# Interface mutations in a minibinder against dimethylargininase

The target is dimethylargininase from Gamasina.

Target sequence: MAFGKTTHAIVCRVPESYCKLTSIVTGTQSTEQAKREHSAYCSVLRDLNIDVIELPSDELSPECPFVNDLAVVTNGTAFICKPASRQRLKEVELIRKTIEREIGIRIEEVEDPTATIEGGDVLFTGDEFFVGISPRTNEAGARALARVFPEFPTIPIKVMCKEPMKSVISMAGPGIICVSNSKEAQLMKREIEREATRQYQTVTVHDDRAANCLYANKTLIHRSEFPQSKLEFVRKIDFPRIELPLTHLSPVNVGLTSLSIMIEKPKCF

Starting binder sequence: MSEEEKKTKEEIKKEFLEIYKKTKDKYMKKRFKEFKWLMKDFGEKGLSFKKFKRYARKFIKFLREEVK

Folding the sequences together gives this model.
Amino acid sequence: MAFGKTTHAIVCRVPESYCKLTSIVTGTQSTEQAKREHSAYCSVLRDLNIDVIELPSDELSPECPFVNDLAVVTNGTAFICKPASRQRLKEVELIRKTIEREIGIRIEEVEDPTATIEGGDVLFTGDEFFVGISPRTNEAGARALARVFPEFPTIPIKVMCKEPMKSVISMAGPGIICVSNSKEAQLMKREIEREATRQYQTVTVHDDRAANCLYANKTLIHRSEFPQSKLEFVRKIDFPRIELPLTHLSPVNVGLTSLSIMIEKPKCF
Amino acid sequence: MSEEEKKTKEEIKKEFLEIYKKTKDKYMKKRFKEFKWLMKDFGEKGLSFKKFKRYARKFIKFLREEVK
Repeated sequence: MAFGKTTHAIVCRVPESYCKLTSIVTGTQSTEQAKREHSAYCSVLRDLNIDVIELPSDELSPECPFVNDLAVVTNGTAFICKPASRQRLKEVELIRKTIEREIGIRIEEVEDPTATIEGGDVLFTGDEFFVGISPRTNEAGARALARVFPEFPTIPIKVMCKEPMKSVISMAGPGIICVSNSKEAQLMKREIEREATRQYQTVTVHDDRAANCLYANKTLIHRSEFPQSKLEFVRKIDFPRIELPLTHLSPVNVGLTSLSIMIEKPKCF
Repeated sequence: MSEEEKKTKEEIKKEFLEIYKKTKDKYMKKRFKEFKWLMKDFGEKGLSFKKFKRYARKFIKFLREEVK
């Protein structure tokens, strides 16, 4: 199954405690600007006819806007992730309940107590999963995902950078992988190409943070801050593009894909 | 892991091997590699045997359809 229509997105509002996270990381100090960026992101999703479910912020969970780490959803099933950080386990329960109550699709959880897996290390191409093996996501976690989706191949990939795999690799569209030109990202791309069950087109961008982009409903959402990388999208993407900044909201990790769990709710007859 | 679970695991493994011998397709070879990797968890880490068995049977079903 290729990328289907996204009908719903789960997001979580930016807490005031987010400033504590950004003060640990070099970058912006403005939580108010992060909230504005988050609001613009949600507005773009709504413009794409996506029903955006906004969860209230949690001051005890400064990472709560980064919900994509917490679930992998495709083909009518939600796989509930198991973060390596125990601090995020409360967030997982809220996500599970939200999917159950608001979407009503099948939920699968991780049974192996040794398994860890975070969505930032999971690349779903529409045809198969590439799972980044890292300090956050281990082989047992990748196997837990594979058992949930026997219809899709699941292929472990060694993460060559400190950040999650999707910080430097994402899907720009059906059959199109966006990847950073960094040495580490290119090593991961070569392993993906070697192990993949099909061929993919590639868009190589010049900034790591630009390599995280979000395709939904025939439109590519990509970062506005990176002019050289924007030229690659302009040159190689022939469907609509929307540009968004995340200067204040994504100081450390993945980016546009981090902020939502994208869901296709099955049609009823 | 019980003796019944070990026997079932071996039966499932045998079915996959029979299908694997019939295929030279890169996709099917990757799926058989994935199956071997998946079998590492079978019955040894507190995983639900019934759920694991169900997923293994779904693999067999998909593989048989691909061979046709």

All structures and binding outcomes described here are computed predictions, and none comes from an experiment.

## Helices 2 and 3 around target Pro150 and Pro153

The first variant carries the binder mutations Tyr27→Gln/Leu38→Phe/Phe62→Asp. In helix 2, Tyr27 rests against target Pro153 and Thr197, and Leu38 against target Arg147; in helix 3, Phe62 covers target Pro150 and Glu151. The target is predicted to find this variant a looser partner than the starting design, which is retained. No reliable bound arrangement emerges. Stripping aromatic rings from the target's prolines may cost nonpolar contact, although the mutations cannot be judged separately.

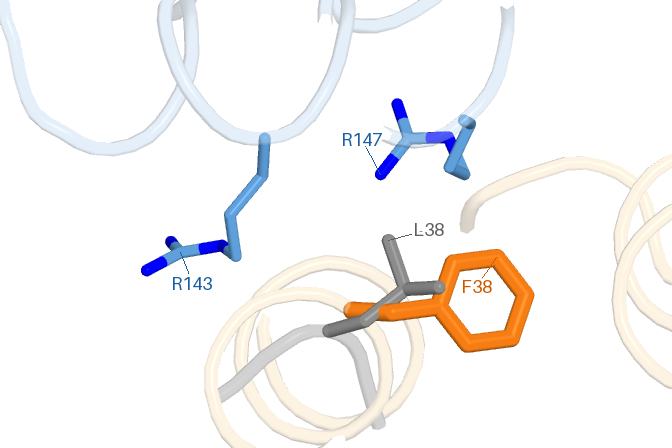
Leu38→Phe is overlaid on the earlier design's pose near target Arg143 and Arg147, with the old side chain gray, the new one orange and target residues blue. Dashes in these pictures mark polar contacts in a single prediction; a bond that most other predictions lack is treated as absent in the text.

Glu34→Arg/Leu47→Phe/Phe59→Arg alters both helices and the loop between them. Binder Glu34 touches target Pro153 and Thr154 and hydrogen-bonds to the latter's backbone, while Leu47 meets target Arg147 and Phe59 meets target Pro150. The predicted effect on binding is unfavorable. The binder cannot be placed with confidence, perhaps because arginine reproduces neither a hydrogen-bond acceptor nor a nonpolar ring.

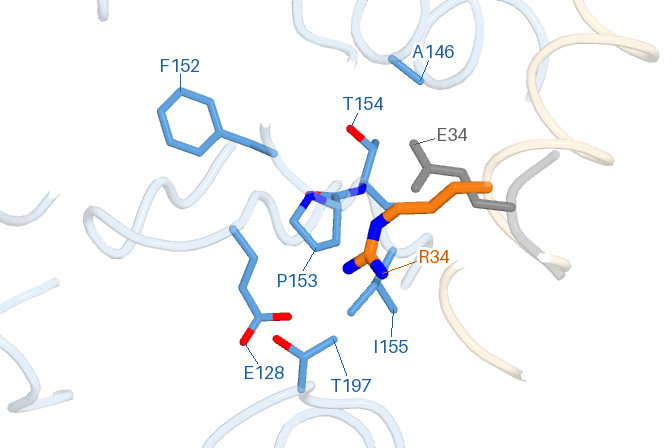
Glu34→Arg is overlaid on the earlier design's pose beside target Pro153 and Thr154.

In Met39→Leu/Phe49→Leu/Lys58→Arg, only Lys58 of helix 3 starts with a steady contact, lying against target Pro150 and near the like charge of target Arg106. If tested, this variant should come out ahead of the starting design, and all three mutations are carried forward. Arg58 keeps those neighbors and adds a hydrogen bond to the backbone of target Val148 and a salt bridge to target Glu151. Its broad guanidinium group plausibly explains the gain, although the leucines, which make no steady target contact, could contribute through the binder's fold.

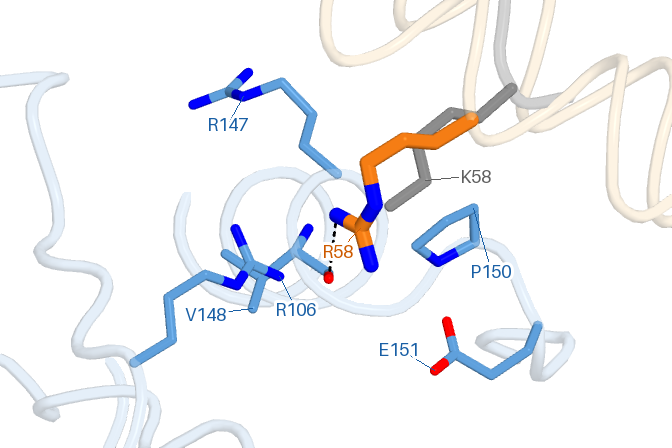
Lys58→Arg is shown among target Arg106, Val148, Pro150 and Glu151.

Phe62→Tyr adds a hydroxyl to a ring that touches target Glu151 in the best design so far. The target is expected to find this an essentially unchanged partner, so phenylalanine stays. Tyrosine contacts target Pro150 and Glu151, suggesting that the shared ring does the work.

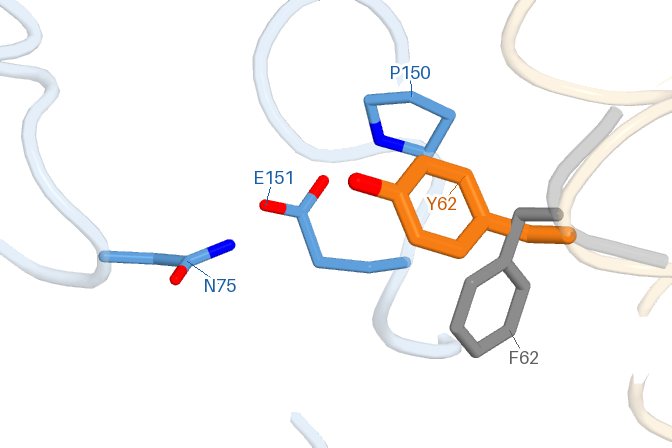
Phe62→Tyr is shown with target Asn75, Pro150 and Glu151.

Tyr27→Leu/Lys51→Arg/Phe62→Leu replaces the ring against target Pro153 and Thr197, a helix 3 lysine salt-bridged to target Glu111, and the ring beside target Glu151. The computed verdict is strongly unfavorable. No dependable complex is obtained. Since arginine preserves the charge, the loss of flat aromatic surfaces is the likelier cause, though it is not isolated.

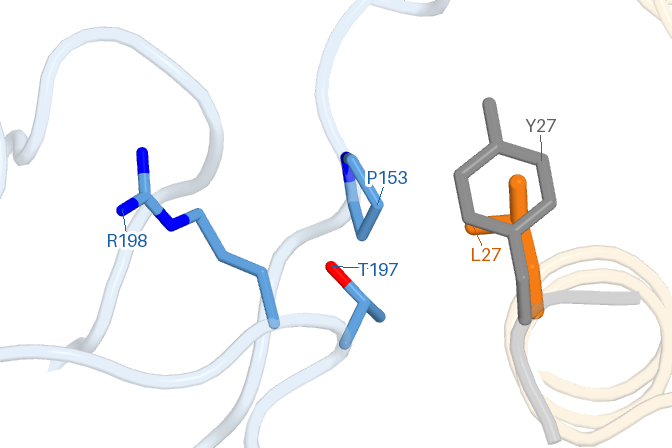
Tyr27→Leu is shown with target Pro153, Thr197 and Arg198.

Phe59→Val changes only a helix 3 residue lying against target Pro150. This variant should fall far behind the best design so far. Its placement on the target becomes uncertain. Aromatic rings stack well on proline, and valine is probably too short to substitute; its branching near the backbone may also weaken the helix.

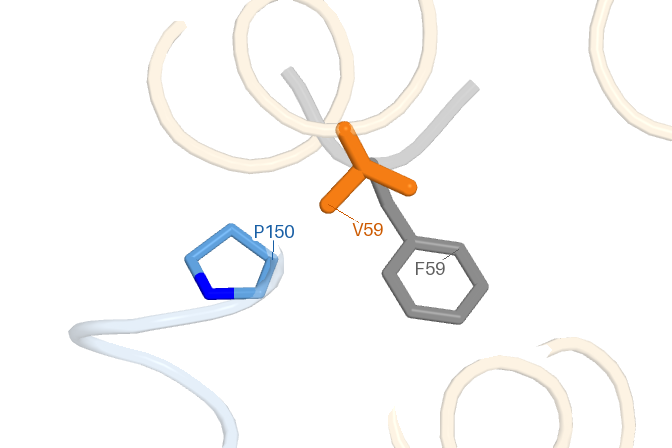
Phe59→Val is shown beside target Pro150.

Glu34→Val removes the helix 2 carboxylate that touches target Pro153 and hydrogen-bonds to the backbone of target Thr154. The target is predicted to find this a much looser partner. No convincing binding mode remains. Glutamate probably anchors the helix to an exposed strand of the target, through a bond that valine's side chain cannot form.

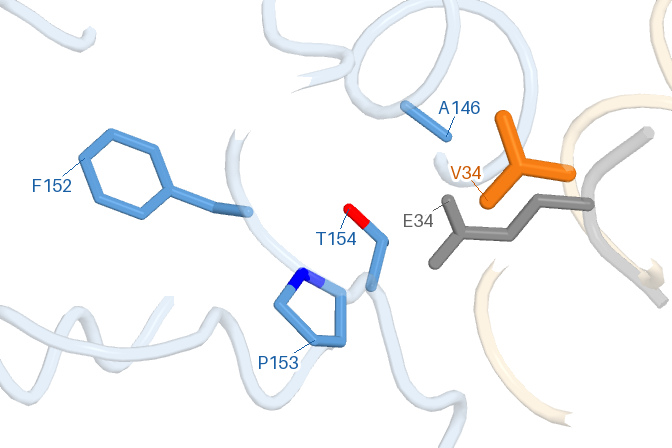
Glu34→Val is shown with target Ala146, Phe152, Pro153 and Thr154.

## The loop and its flanking helices

Lys45→Glu reverses the charge of a binder loop residue near the positive target Arg143. The predicted effect is neutral, and lysine is kept. Glu45 instead approaches the negative target Asp112, so one repulsion appears to be traded for another.

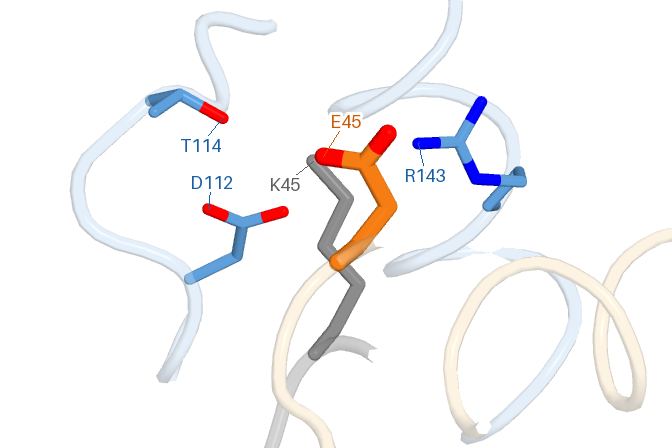
Lys45→Glu is shown near target Asp112, Thr114 and Arg143.

Arg31→Ser/Glu34→Tyr/Phe59→Val replaces the helix 2 residues that flank target Pro153 and hydrogen-bond to the target backbone at Pro150 and Thr154, along with a ring on target Pro150. If tested, it should trail the best design so far by a wide margin. Its contacts cannot be assigned reliably. Phe59→Val is damaging alone and could suffice, so little can be inferred about the other mutations.

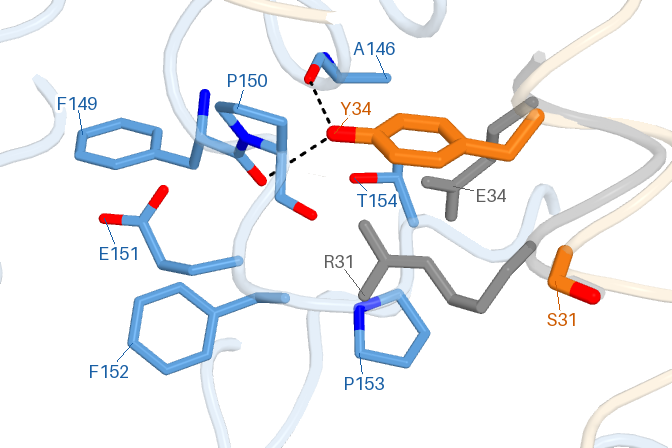
Arg31→Ser and Glu34→Tyr are shown with target Pro150, Pro153 and Thr154.

In Asp41→Glu/Arg54→Trp/Phe59→Ile, the original helix 2 aspartate forms salt bridges with target Arg143 and Arg147, the helix 3 arginine pairs with target Glu108 near target Arg106, and the phenylalanine meets target Pro150. The target should find this a far looser partner. The bound geometry is unresolved. Isoleucine may share valine's shortcomings at binder position 59, and disturbed salt bridges could add to the loss.

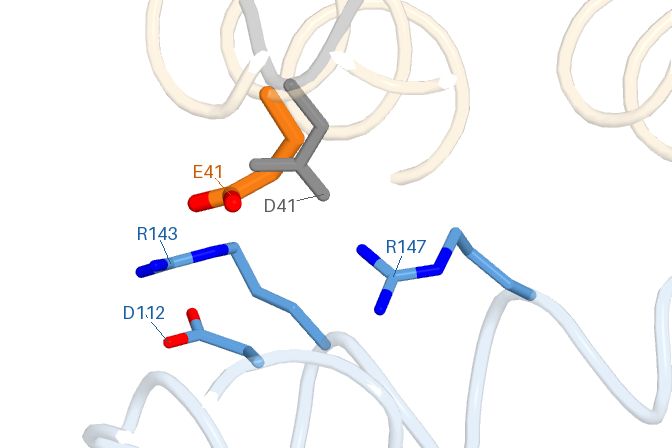
Asp41→Glu is overlaid on the earlier design's pose near target Asp112, Arg143 and Arg147.

Lys26→Trp/Lys51→Tyr/Phe62→Ile involves a helix 2 lysine that touches target Glu195 and hydrogen-bonds to the target backbone at Arg194 and Ala196. Binder Lys51 pairs with target Glu111, and Phe62 touches target Glu151. The prediction is strongly unfavorable. With no trustworthy complex to inspect, lost polar contacts and the missing ring at position 62 are both plausible causes.

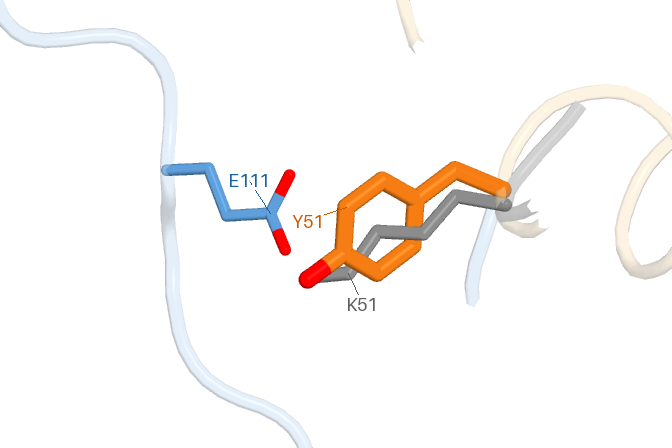
Lys51→Tyr is overlaid on the earlier design's pose beside target Glu111.

Lys26→Gln/Glu34→Leu/Phe62→Val changes that same helix 2 lysine, the glutamate bonded to target Thr154, and the ring against target Glu151. It is expected to come out far behind the best design so far. The binder finds no well-defined position. Leucine suits a helix but cannot accept a side-chain hydrogen bond, which fits the proposed role of Glu34, although the accompanying mutations may also matter.

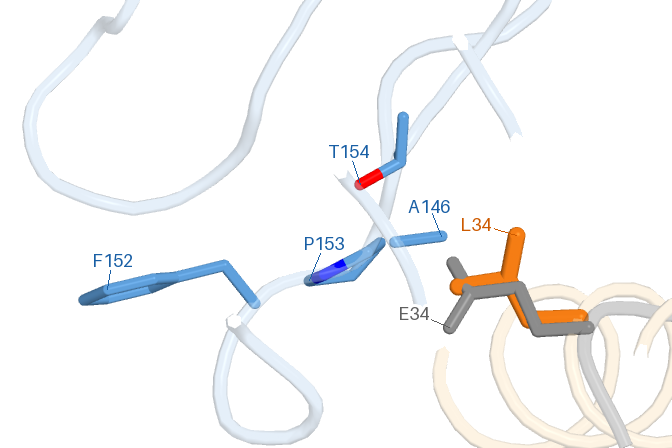
Glu34→Leu is shown with target Ala146, Phe152, Pro153 and Thr154.

## The loop near target Asp112 and the helical faces

Gly46→Lys places a side chain at a binder loop position with no steady target contact. The target is predicted to find this a much tighter partner, and the mutation is carried forward. Lys46 lies against target Asp112, although it also approaches the like charge of target Arg143. Meanwhile, binder Lys30 gains contact with target Ile155, and binder Lys45 no longer sits close to target Arg143. A long, positive side chain reaching an acidic residue probably helps, as may these adjustments.

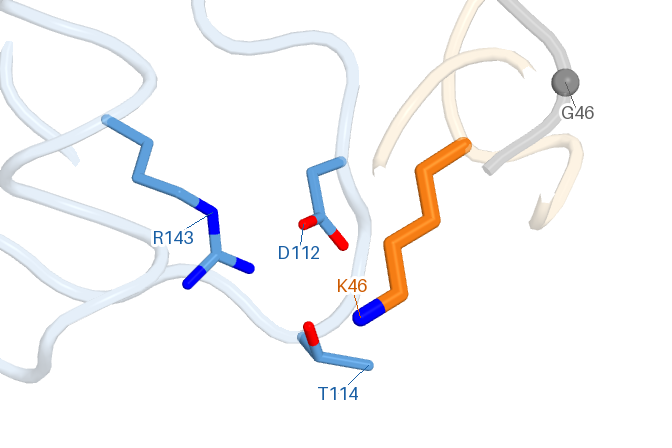
Gly46→Lys is shown near target Asp112, Thr114 and Arg143.

In Arg31→Leu/Ser48→Tyr/Tyr55→Glu, the original arginine bonds to the backbone of target Pro150 and touches target Pro153, the loop serine has no steady target contact, and the helix 3 tyrosine rests on target Arg147. The computed effect is strongly unfavorable. No reliable interface emerges. The lost hydrogen bond or aromatic packing may be responsible, despite glutamate's potential attraction to arginine.

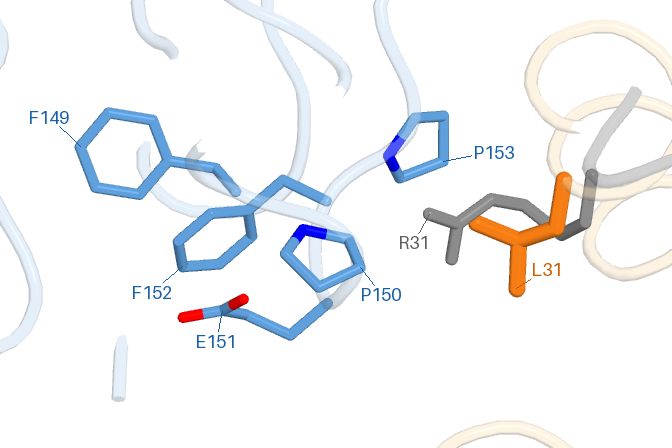
Arg31→Leu is shown with target Pro150, Glu151 and Pro153.

Leu47→Ile reshapes the binder loop residue touching target Arg147. If tested, it should come out about level with the best design so far, so leucine remains. Isoleucine keeps the contact, suggesting that either branching pattern fits against the arginine.

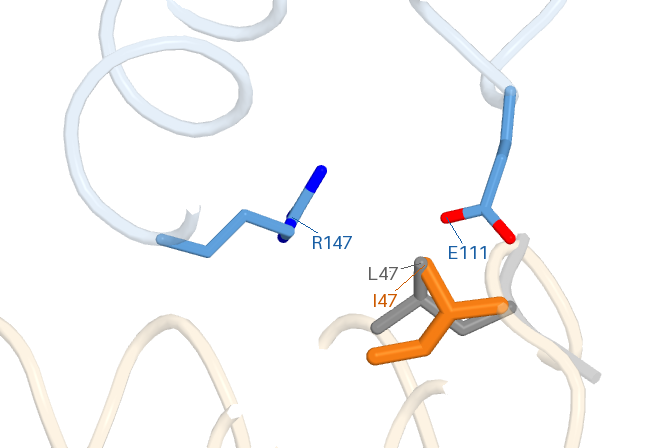
Leu47→Ile is shown with target Glu111 and Arg147.

Lys26→Glu/Lys30→Arg/Phe62→Ala alters both helices. Binder Lys26 bonds to the target backbone at Arg194 and Ala196, and Phe62 covers target Pro150 and Glu151. Binder Lys30 touches target Ile155 and Thr197 and holds target Glu195 by a salt bridge and a backbone hydrogen bond. The target is expected to find this a much looser partner. Glu26 has no steady contact, Arg30 keeps its partners except target Thr197, and Ala62 retains its neighbors, while binder Arg31 gains a bond to the backbone of target Phe152. Glutamate's inability to donate hydrogen bonds and alanine's small surface are likely causes, though neither is isolated.

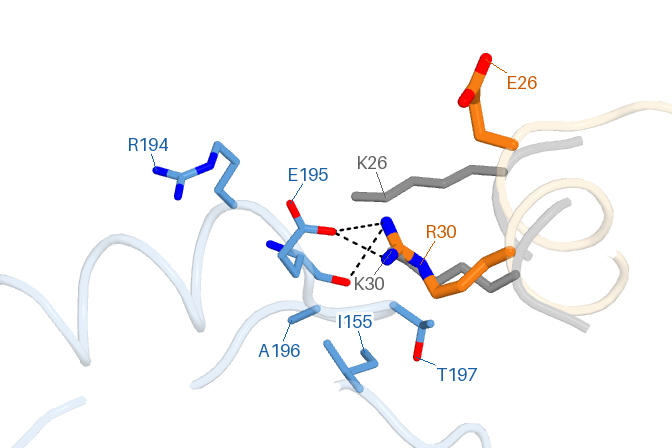
Lys26→Glu and Lys30→Arg are shown with target Ile155, Arg194, Glu195, Ala196 and Thr197.

Lys46→Asn shortens and neutralizes the loop residue lying against target Asp112 and near target Arg143. The predicted effect is strongly unfavorable, and lysine stays. Asn46 makes no steady target contact, implying that lysine's benefit comes from its reach or charge and that merely replacing glycine is insufficient.

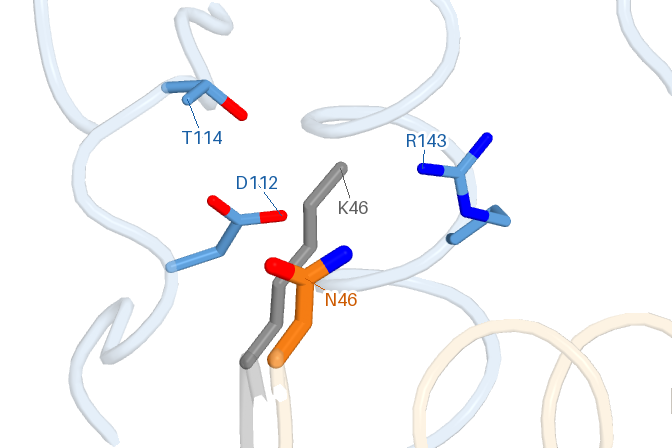
Lys46→Asn is shown near target Asp112, Thr114 and Arg143.

## The interface as a whole

The best design overall carries Met39→Leu/Gly46→Lys/Phe49→Leu/Lys58→Arg. It is predicted to bind far better than the starting design, with a confidently modelled interface.

Final binder sequence: MSEEEKKTKEEIKKEFLEIYKKTKDKYMKKRFKEFKWLLKDFGEKKLSLKKFKRYARRFIKFLREEVK

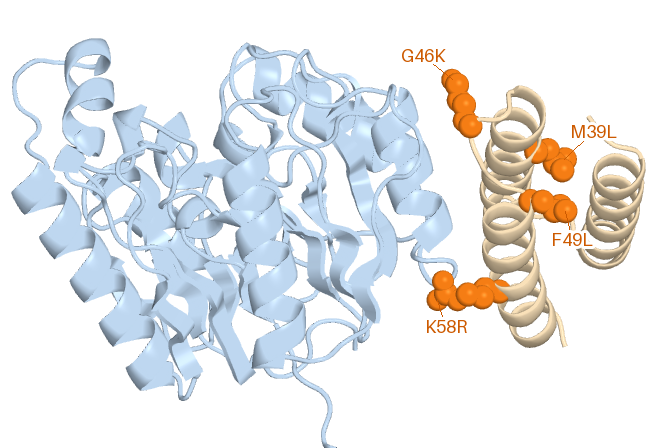
The final complex is shown with the target pale blue, the binder pale orange and the side chains that differ from the start as orange spheres.

The predictions most clearly favor three binder residues, each supported by a single mutation: Glu34 to accept a hydrogen bond from the backbone of target Thr154, Phe59 to cover target Pro150, and Lys46 to reach target Asp112. Arg58, which retains its bond to target Val148 but not its salt bridge in the final complex, is favored together with Leu39 and Leu49. Binder position 62 accepts phenylalanine or tyrosine, and position 47 leucine or isoleucine.

Less directly, the combined variants favor keeping the binder's hydrogen-bond donors Lys26, Lys30 and Arg31, its packing residues Tyr27, Leu38 and Tyr55, and its complementary charges Asp41, Lys51 and Arg54. The predictions argue against valine at binder position 34 or 59 and asparagine at 46, and more tentatively against removing any aromatic ring from the target's prolines or giving up hydrogen bonds to its backbone.